Interviewer: A methionine on one strand of the target sits against aromatic side chains from both chains of an antibody Fv. The target is an RWD domain-containing protein from the virilis group, possibly just one domain of it.

Target sequence: MSECEEAERKDKLESVARFNKNLQSNEVLTLHYLGLPYMVLCRSPQLRLKVPLSTCNYLDGETEGIALQLIFTCPANYPLQLPIVEMVEKRNVNRELDKKLREEIAVALEQHLGLYMIVPVVTRVQMLLNNELRHH

Starting Fv: VH: EVQLVESGGGLVQPGGSLRLSCAASGYTFTDRSINWVRQAPGKGLEWVGWIDTGTGITTYAADFKRRFTFSLDTSKSTAYLQMNSLRAEDTAVYYCAKTGPSPKIAAYYLDVWGQGTLVTVSS VL: DIQLTQSPSSLSASVGDRVTITCSASQDIYHQLNWYQQKPGKAPKVLIYFASKLISGVPSRFSGSGSGTDFTLTISSLQPEDFATYYCQQTLELPWTFGQGTKVEIK

Modelled complex:
Amino acid sequence: MSECEEAERKDKLESVARFNKNLQSNEVLTLHYLGLPYMVLCRSPQLRLKVPLSTCNYLDGETEGIALQLIFTCPANYPLQLPIVEMVEKRNVNRELDKKLREEIAVALEQHLGLYMIVPVVTRVQMLLNNELRHH
Amino acid sequence: EVQLVESGGGLVQPGGSLRLSCAASGYTFTDRSINWVRQAPGKGLEWVGWIDTGTGITTYAADFKRRFTFSLDTSKSTAYLQMNSLRAEDTAVYYCAKTGPSPKIAAYYLDVWGQGTLVTVSS
Amino acid sequence: DIQLTQSPSSLSASVGDRVTITCSASQDIYHQLNWYQQKPGKAPKVLIYFASKLISGVPSRFSGSGSGTDFTLTISSLQPEDFATYYCQQTLELPWTFGQGTKVEIK
Repeated sequence: MSECEEAERKDKLESVARFNKNLQSNEVLTLHYLGLPYMVLCRSPQLRLKVPLSTCNYLDGETEGIALQLIFTCPANYPLQLPIVEMVEKRNVNRELDKKLREEIAVALEQHLGLYMIVPVVTRVQMLLNNELRHH
Repeated sequence: EVQLVESGGGLVQPGGSLRLSCAASGYTFTDRSINWVRQAPGKGLEWVGWIDTGTGITTYAADFKRRFTFSLDTSKSTAYLQMNSLRAEDTAVYYCAKTGPSPKIAAYYLDVWGQGTLVTVSS
Repeated sequence: DIQLTQSPSSLSASVGDRVTITCSASQDIYHQLNWYQQKPGKAPKVLIYFASKLISGVPSRFSGSGSGTDFTLTISSLQPEDFATYYCQQTLELPWTFGQGTKVEIK
């Protein structure tokens, strides 16, 4: 392999990495344009986002309504690899709901491998929270 | 009543170290992040960083990453700011503040502040 | 890092005046902007969050507006207790950053 061929190979690998970074930036813009609330925790070494979710009747300190925050940690090759998704700052989330949420997040991630995953996960979790409110 | 009280400020020589405390009361300490914000005399506000009191995960503004360390004693509902390699430009009032709740929207804000503690770095 | 630039840096006004302070962000921050009031020798106090949401107990003469990159704090009728320095703060992206402040002084 000539030095010219190695330089071209390295340049192609850098272009793929830049492409994935562009996809990740476009996904954040999609959250923005959809009006979904979020906070960027960092962009390097990995993109980390925090997304709050609640039912419409949630008030801090109340026993009705449900709230939580999702933290997405995206590896450099996201969306070709799954992000780590953590539930934090949970309010009025019992053990059975927590388990159901974890299972549904895992399903949503697997169904969207190679595609943007944050909006599908957020949407699925929001639907679950709203459904739980209807069942008391 | 929710209260944050800073302590540990004082006079220190350049290159020295100082540890600030932020004692919290009136709420569940592990429910909200503790933020450190400083203000040099006659200047504006500068975010130093935060510590998630539930997980211990820290985030620092870039200038402070190598010199400042946050820690917790959750049994005392207290956050700490360890400052090392202090410089004259670190002279400021240091505030701790807790992040307020608003899970309906991503409305992060600093809802309760301590009264601040003065750090003076001077020979 | 997201930079916030406030305008003006200071202003003089009389009791009863309408006061407008602007905050411009270096990139689109959606509605993730707060306003704080700080009186001399005191800690800052949050007035408005999420660009336009008034904190409970803050007088209704305070209002906030804007989205994207341009935001405004308005005091509809300035009162003696409103002479202070006002700061905007963005919360879209860490590190959180503040504007440089706007000092409102008595004329």

How should we read this interface?

Designer: Every structure and outcome here comes from prediction, and none from measurement. Numbering runs sequentially along each chain. That methionine is target M39, contacted by VH W50, VH Y108 and VL W96. CDR-L3 lies along the same strand, while CDR-H1 faces the target's charged loop residues D60 and R91.

Interviewer: What happens with VH R32N + VL T91I?

Designer: VH R32, in CDR-H1, forms a salt bridge with target D60 but sits near the like charge of target R91. VL T91, in CDR-L3, only grazes target M39. This variant is expected to be a much weaker binder than the starting design, which remains the incumbent. No reliable pose emerges, so the new contacts are unknown. Asparagine may be too short to reach D60, or isoleucine may crowd its surroundings, but the mutations cannot be judged separately.

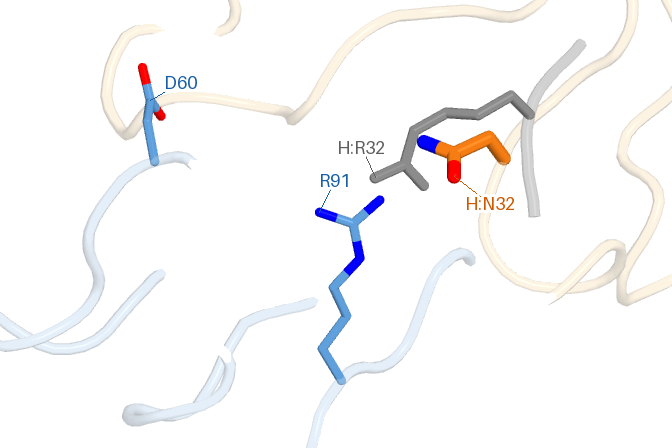
VH R32N beside target D60 and R91, with the old side chain in gray, the new one in orange and target residues in blue. Here and below, any dashes link polar atoms that lie close in one sampled model; the text counts only contacts that most of the models share.

Interviewer: And VL Y30F + E93R?

Designer: VL Y30, in CDR-L1, rests against H32 on a target helix. VL E93, in CDR-L3, lies against target V40 and R43 and forms a salt bridge with R43. Predicted affinity is far lower, and the incumbent stays. The Fv's placement is uncertain, but I suspect the charge reversal, which would set an arginine against an arginine. The hydroxyl lost from VL Y30 could also matter.

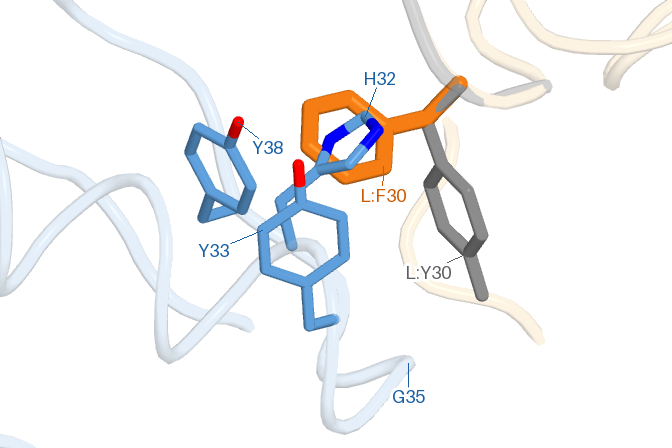
VL Y30F, with the variant laid onto the earlier design's pose, near target H32, Y33, G35 and Y38.

Interviewer: How does VL L94N fare?

Designer: This CDR-L3 leucine makes a backbone-to-backbone hydrogen bond with target V40, and its side chain meets target L41. The mutation alone gives a much lower predicted affinity, so it is dropped. There is no trustworthy pose to inspect. Asparagine could in principle keep the backbone bond, so the likelier problem is a polar amide facing a hydrophobic patch.

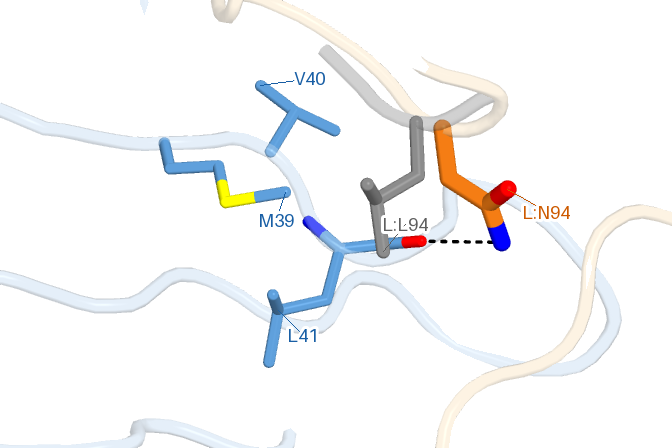
VL L94N with target M39, V40 and L41.

Interviewer: What about VH I105L + VL E93Y?

Designer: VH I105, in CDR-H3, just brushes target P37, and VL E93 holds that salt bridge to target R43. We again expect a far weaker binder and keep the incumbent. The prediction settles on no dependable pose. Both variants that remove the glutamate fare badly, which suggests its negative charge matters, although each carries another mutation too.

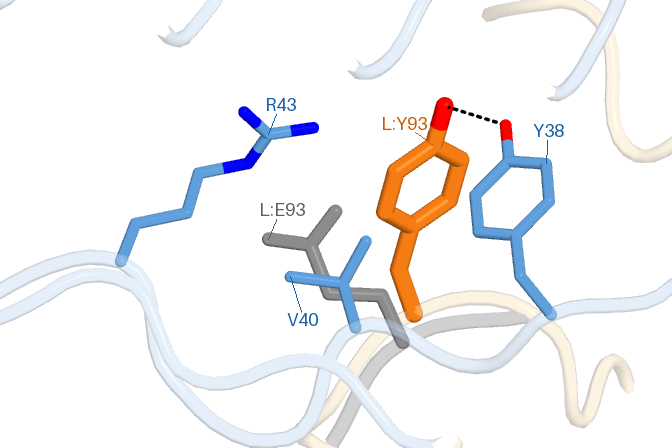
VL E93Y with target Y38, V40 and R43.

Interviewer: Where does VH P103V lead?

Designer: VH P103, in CDR-H3, leans on target Y58. With valine, predicted affinity is about unchanged, and the incumbent stands. The valine leaves Y58 and makes only a glancing contact with target S54. Apparently neither the proline's rigidity nor its contact with Y58 is essential.

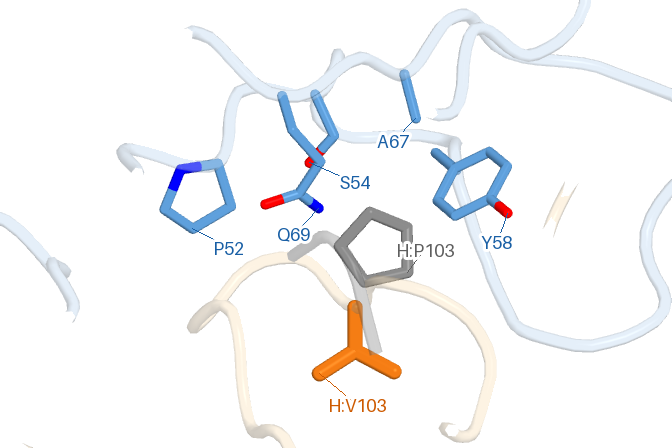
VH P103V among target P52, S54, Y58, A67 and Q69.

Interviewer: What does VH D31S do?

Designer: VH D31, in CDR-H1, engages target R91 through packing, a salt bridge and a backbone hydrogen bond. The variant is expected to bind about as well as the incumbent and is not adopted. Serine only skims target E89 and R91, while VH W50 picks up contact with target L41. That gain may compensate, or the salt bridge may be worth little, as is common for ion pairs exposed to water.

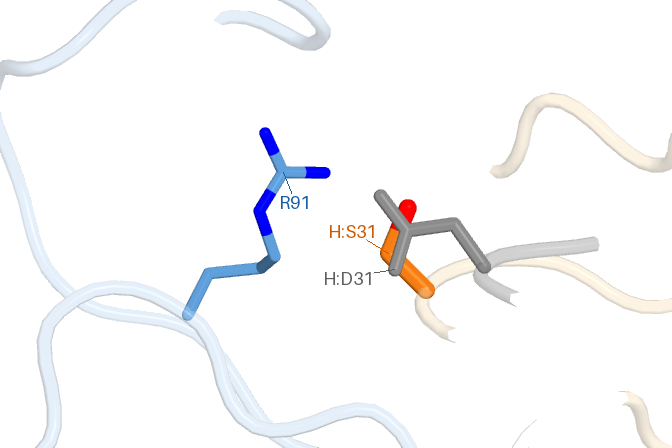
VH D31S next to target R91.

Interviewer: And VH P101T + A106G?

Designer: Both are in CDR-H3. VH P101 sits against target D60, and VH A106 against target P37 and P52. Predicted affinity is much higher, and this variant becomes the incumbent.

The new threonine touches target E89 only lightly, and the glycine barely reaches P37 and P52. Elsewhere, VH W50 gains packing with target L41 and VH Y108 with target Q69, while VL Q32 loses its hydrogen bond to the backbone of target Y38. The mutated residues' own contacts do not explain the gain. Removing a proline and adding a glycine may let the loop settle better, but neither mutation can take the credit alone.

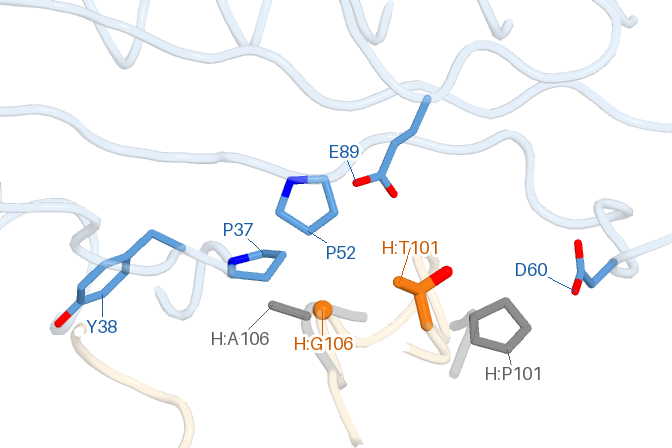
VH P101T + A106G with target P37, Y38, P52, D60 and E89.

Interviewer: On that background, what comes of VH R32Y?

Designer: The arginine still pairs with target D60 and still lies near target R91. This variant is expected to be a stronger binder and takes over as the incumbent. Tyrosine lies against D60 and hydrogen-bonds to it. A neutral ring plausibly suits a spot flanked by opposite charges, because it offers packing surface without repelling R91.

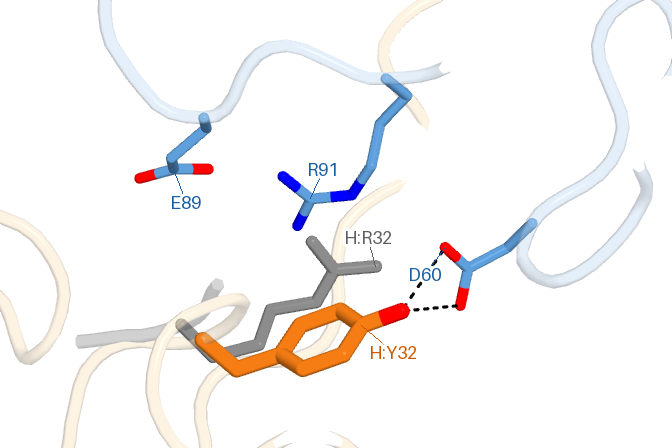
VH R32Y with target D60, E89 and R91.

Interviewer: What about VH D31G + VL W96L?

Designer: In the incumbent, VH D31 contacts target R91 and makes a backbone hydrogen bond to it. VL W96, in CDR-L3, presses on target M39. Predicted affinity is higher, so both mutations are carried forward.

Glycine keeps the backbone bond, and leucine keeps the M39 contact. VH Y32 gains a hydrogen bond to the backbone of target G61, VH S33 gains one to target E89, and VH D52 now meets target V88. VH P103 loses contact with target A67, and VL D28 loses a hydrogen bond to target H32. Smaller side chains may let the Fv seat more closely around CDR-H1, though either mutation could be responsible.

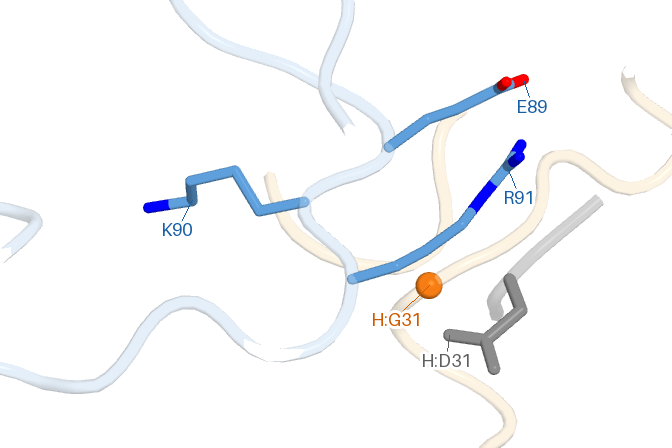
VH D31G with target E89, K90 and R91.

Interviewer: How does VH T99M + G100Q compare?

Designer: In CDR-H3, VH T99 rests on target E89, and VH G100 hardly touches target D60. Predicted affinity holds roughly level, leaving the incumbent in place. Glutamine hydrogen-bonds to target D60 and R91, while methionine only brushes R91. VH T101 trades its hydrogen bond to R91 for bonds to target Q69 and E89, and the VH Y32 bond to target G61 and the VH S33 bond to E89 disappear. The gains and losses seem to cancel.

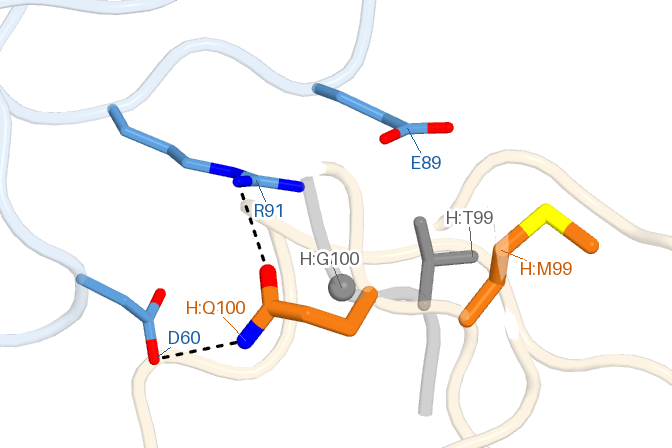
VH T99M + G100Q with target D60, E89 and R91.

Interviewer: And VH T99M + VL K53R?

Designer: VH T99 has that contact with target E89, while VL K53, in CDR-L2, has no lasting contact with the target. We expect a binder of similar strength, so the incumbent stays. The arginine also stays clear of the target, and methionine again grazes target R91. VH P103 gains contact with target P52, but the same VH Y32 and S33 bonds go, along with VL L96's contact with target M39. Methionine appears tolerated without offering an advantage.

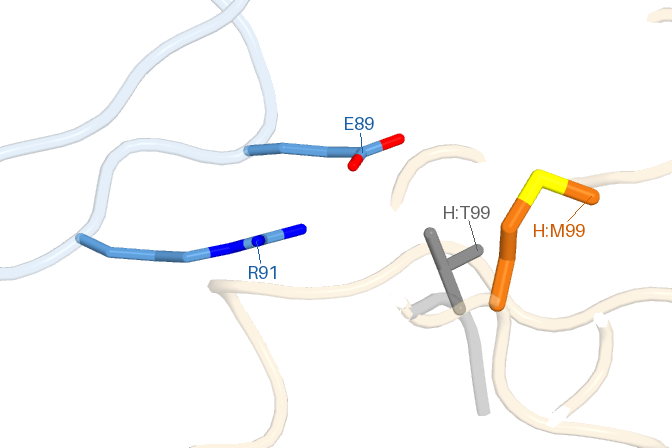
VH T99M with target E89 and R91.

Interviewer: What happens with VH Y32F?

Designer: VH Y32 now hydrogen-bonds to target Y58, D60 and the G61 backbone, and lies against D60 and target R91. Predicted affinity is essentially the same, and the incumbent keeps its tyrosine. Phenylalanine retains the packing with none of those hydrogen bonds. This suggests that the ring, and perhaps the absence of positive charge, matters more than the hydroxyl.

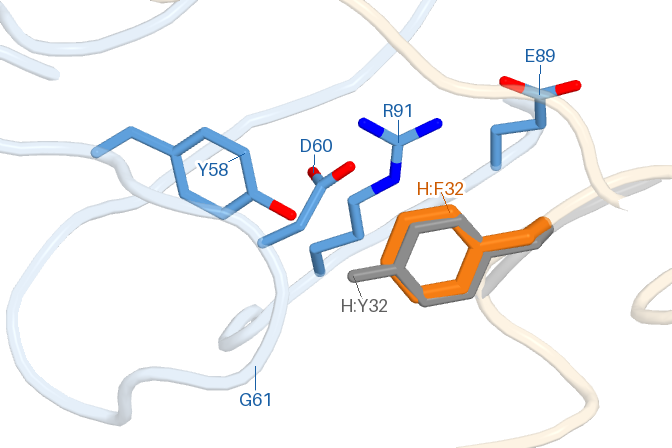
VH Y32F among target Y58, D60, G61, E89 and R91.

Interviewer: What about VH G31W + T99H?

Designer: VH G31 makes its backbone hydrogen bond to target R91, and VH T99 sits on target E89. The result is expected to be a weaker binder, and the incumbent remains. Tryptophan keeps the backbone bond and adds packing with target R91 and N92, while histidine hydrogen-bonds to E89. However, VH D52 loses its hydrogen bond to the E89 backbone. The extra bulk may disturb the fit, but I cannot assign that to either mutation.

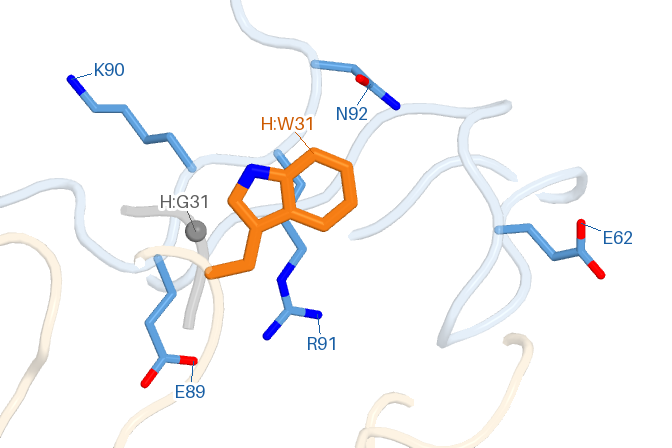
VH G31W with target E62, E89, K90, R91 and N92.

Interviewer: And VH G100Q by itself?

Designer: The glycine makes only faint contact with target D60. Here predicted affinity is lower, so the mutation is not kept. Glutamine hydrogen-bonds to D60, and VH D111 no longer sits near that like charge. VH T101 switches its hydrogen bond from target R91 to E89, and VH Y32 loses its bond to target G61. With VH T99M alongside, glutamine also reaches R91 and the variant breaks even, so it may carry a cost in loop fit that only some surroundings repay.

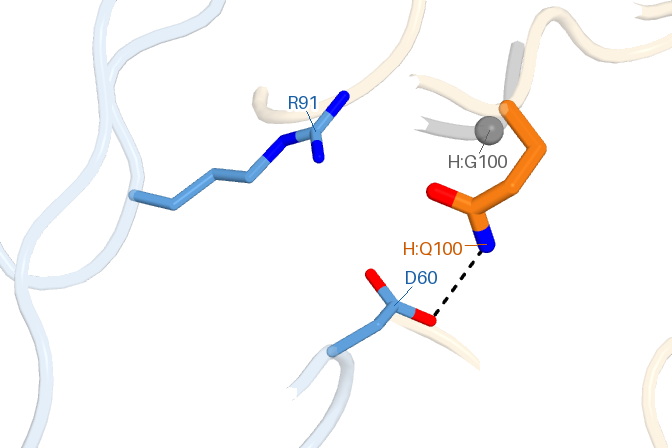
VH G100Q with target D60 and R91.

Interviewer: Which design comes out best overall?

Designer: The incumbent, with VH D31G + R32Y + P101T + A106G and VL W96L. Its interface is confidently modelled, and it is expected to be a much stronger binder than the starting Fv.

Final sequence: VH: EVQLVESGGGLVQPGGSLRLSCAASGYTFTGYSINWVRQAPGKGLEWVGWIDTGTGITTYAADFKRRFTFSLDTSKSTAYLQMNSLRAEDTAVYYCAKTGTSPKIGAYYLDVWGQGTLVTVSS VL: DIQLTQSPSSLSASVGDRVTITCSASQDIYHQLNWYQQKPGKAPKVLIYFASKLISGVPSRFSGSGSGTDFTLTISSLQPEDFATYYCQQTLELPLTFGQGTKVEIK

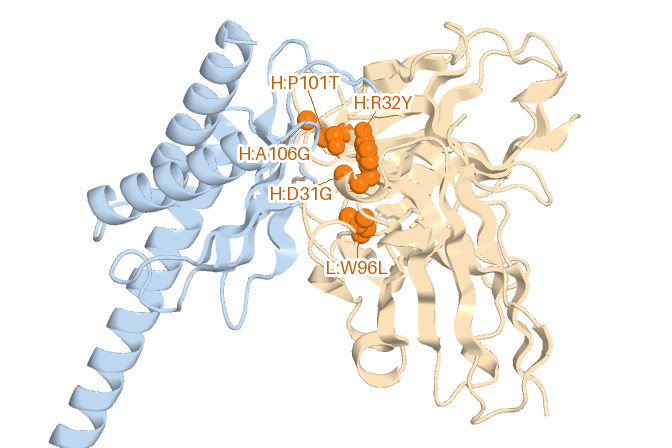
The whole final complex, with the target in pale blue, the binder in pale orange and side chains that differ from the start as orange spheres.

Interviewer: So what does this target want from a binder?

Designer: The predictions favor hydrophobic cover for target M39 and L41, supplied by VH W50, VH Y108, VL L94 and VL L96, with VL L92 and L94 bonding backbone to backbone with target V40. They favor keeping the negative charge of VL E93 opposite target R43, and a neutral aromatic ring at VH 32 against target D60 and R91. VH 31 can reach R91 through its backbone and needs no acidic side chain. In CDR-H3, they favor threonine at VH 101 together with glycine at VH 106.

They argue against asparagine at VL 94 and a lone glutamine at VH 100. Less certainly, because those mutations come paired with others, they also disfavor replacing VL E93, asparagine at VH 32 and bulk at VH 31. Extra hydrogen bonds around target D60, E89 and R91 do not by themselves promise higher predicted affinity.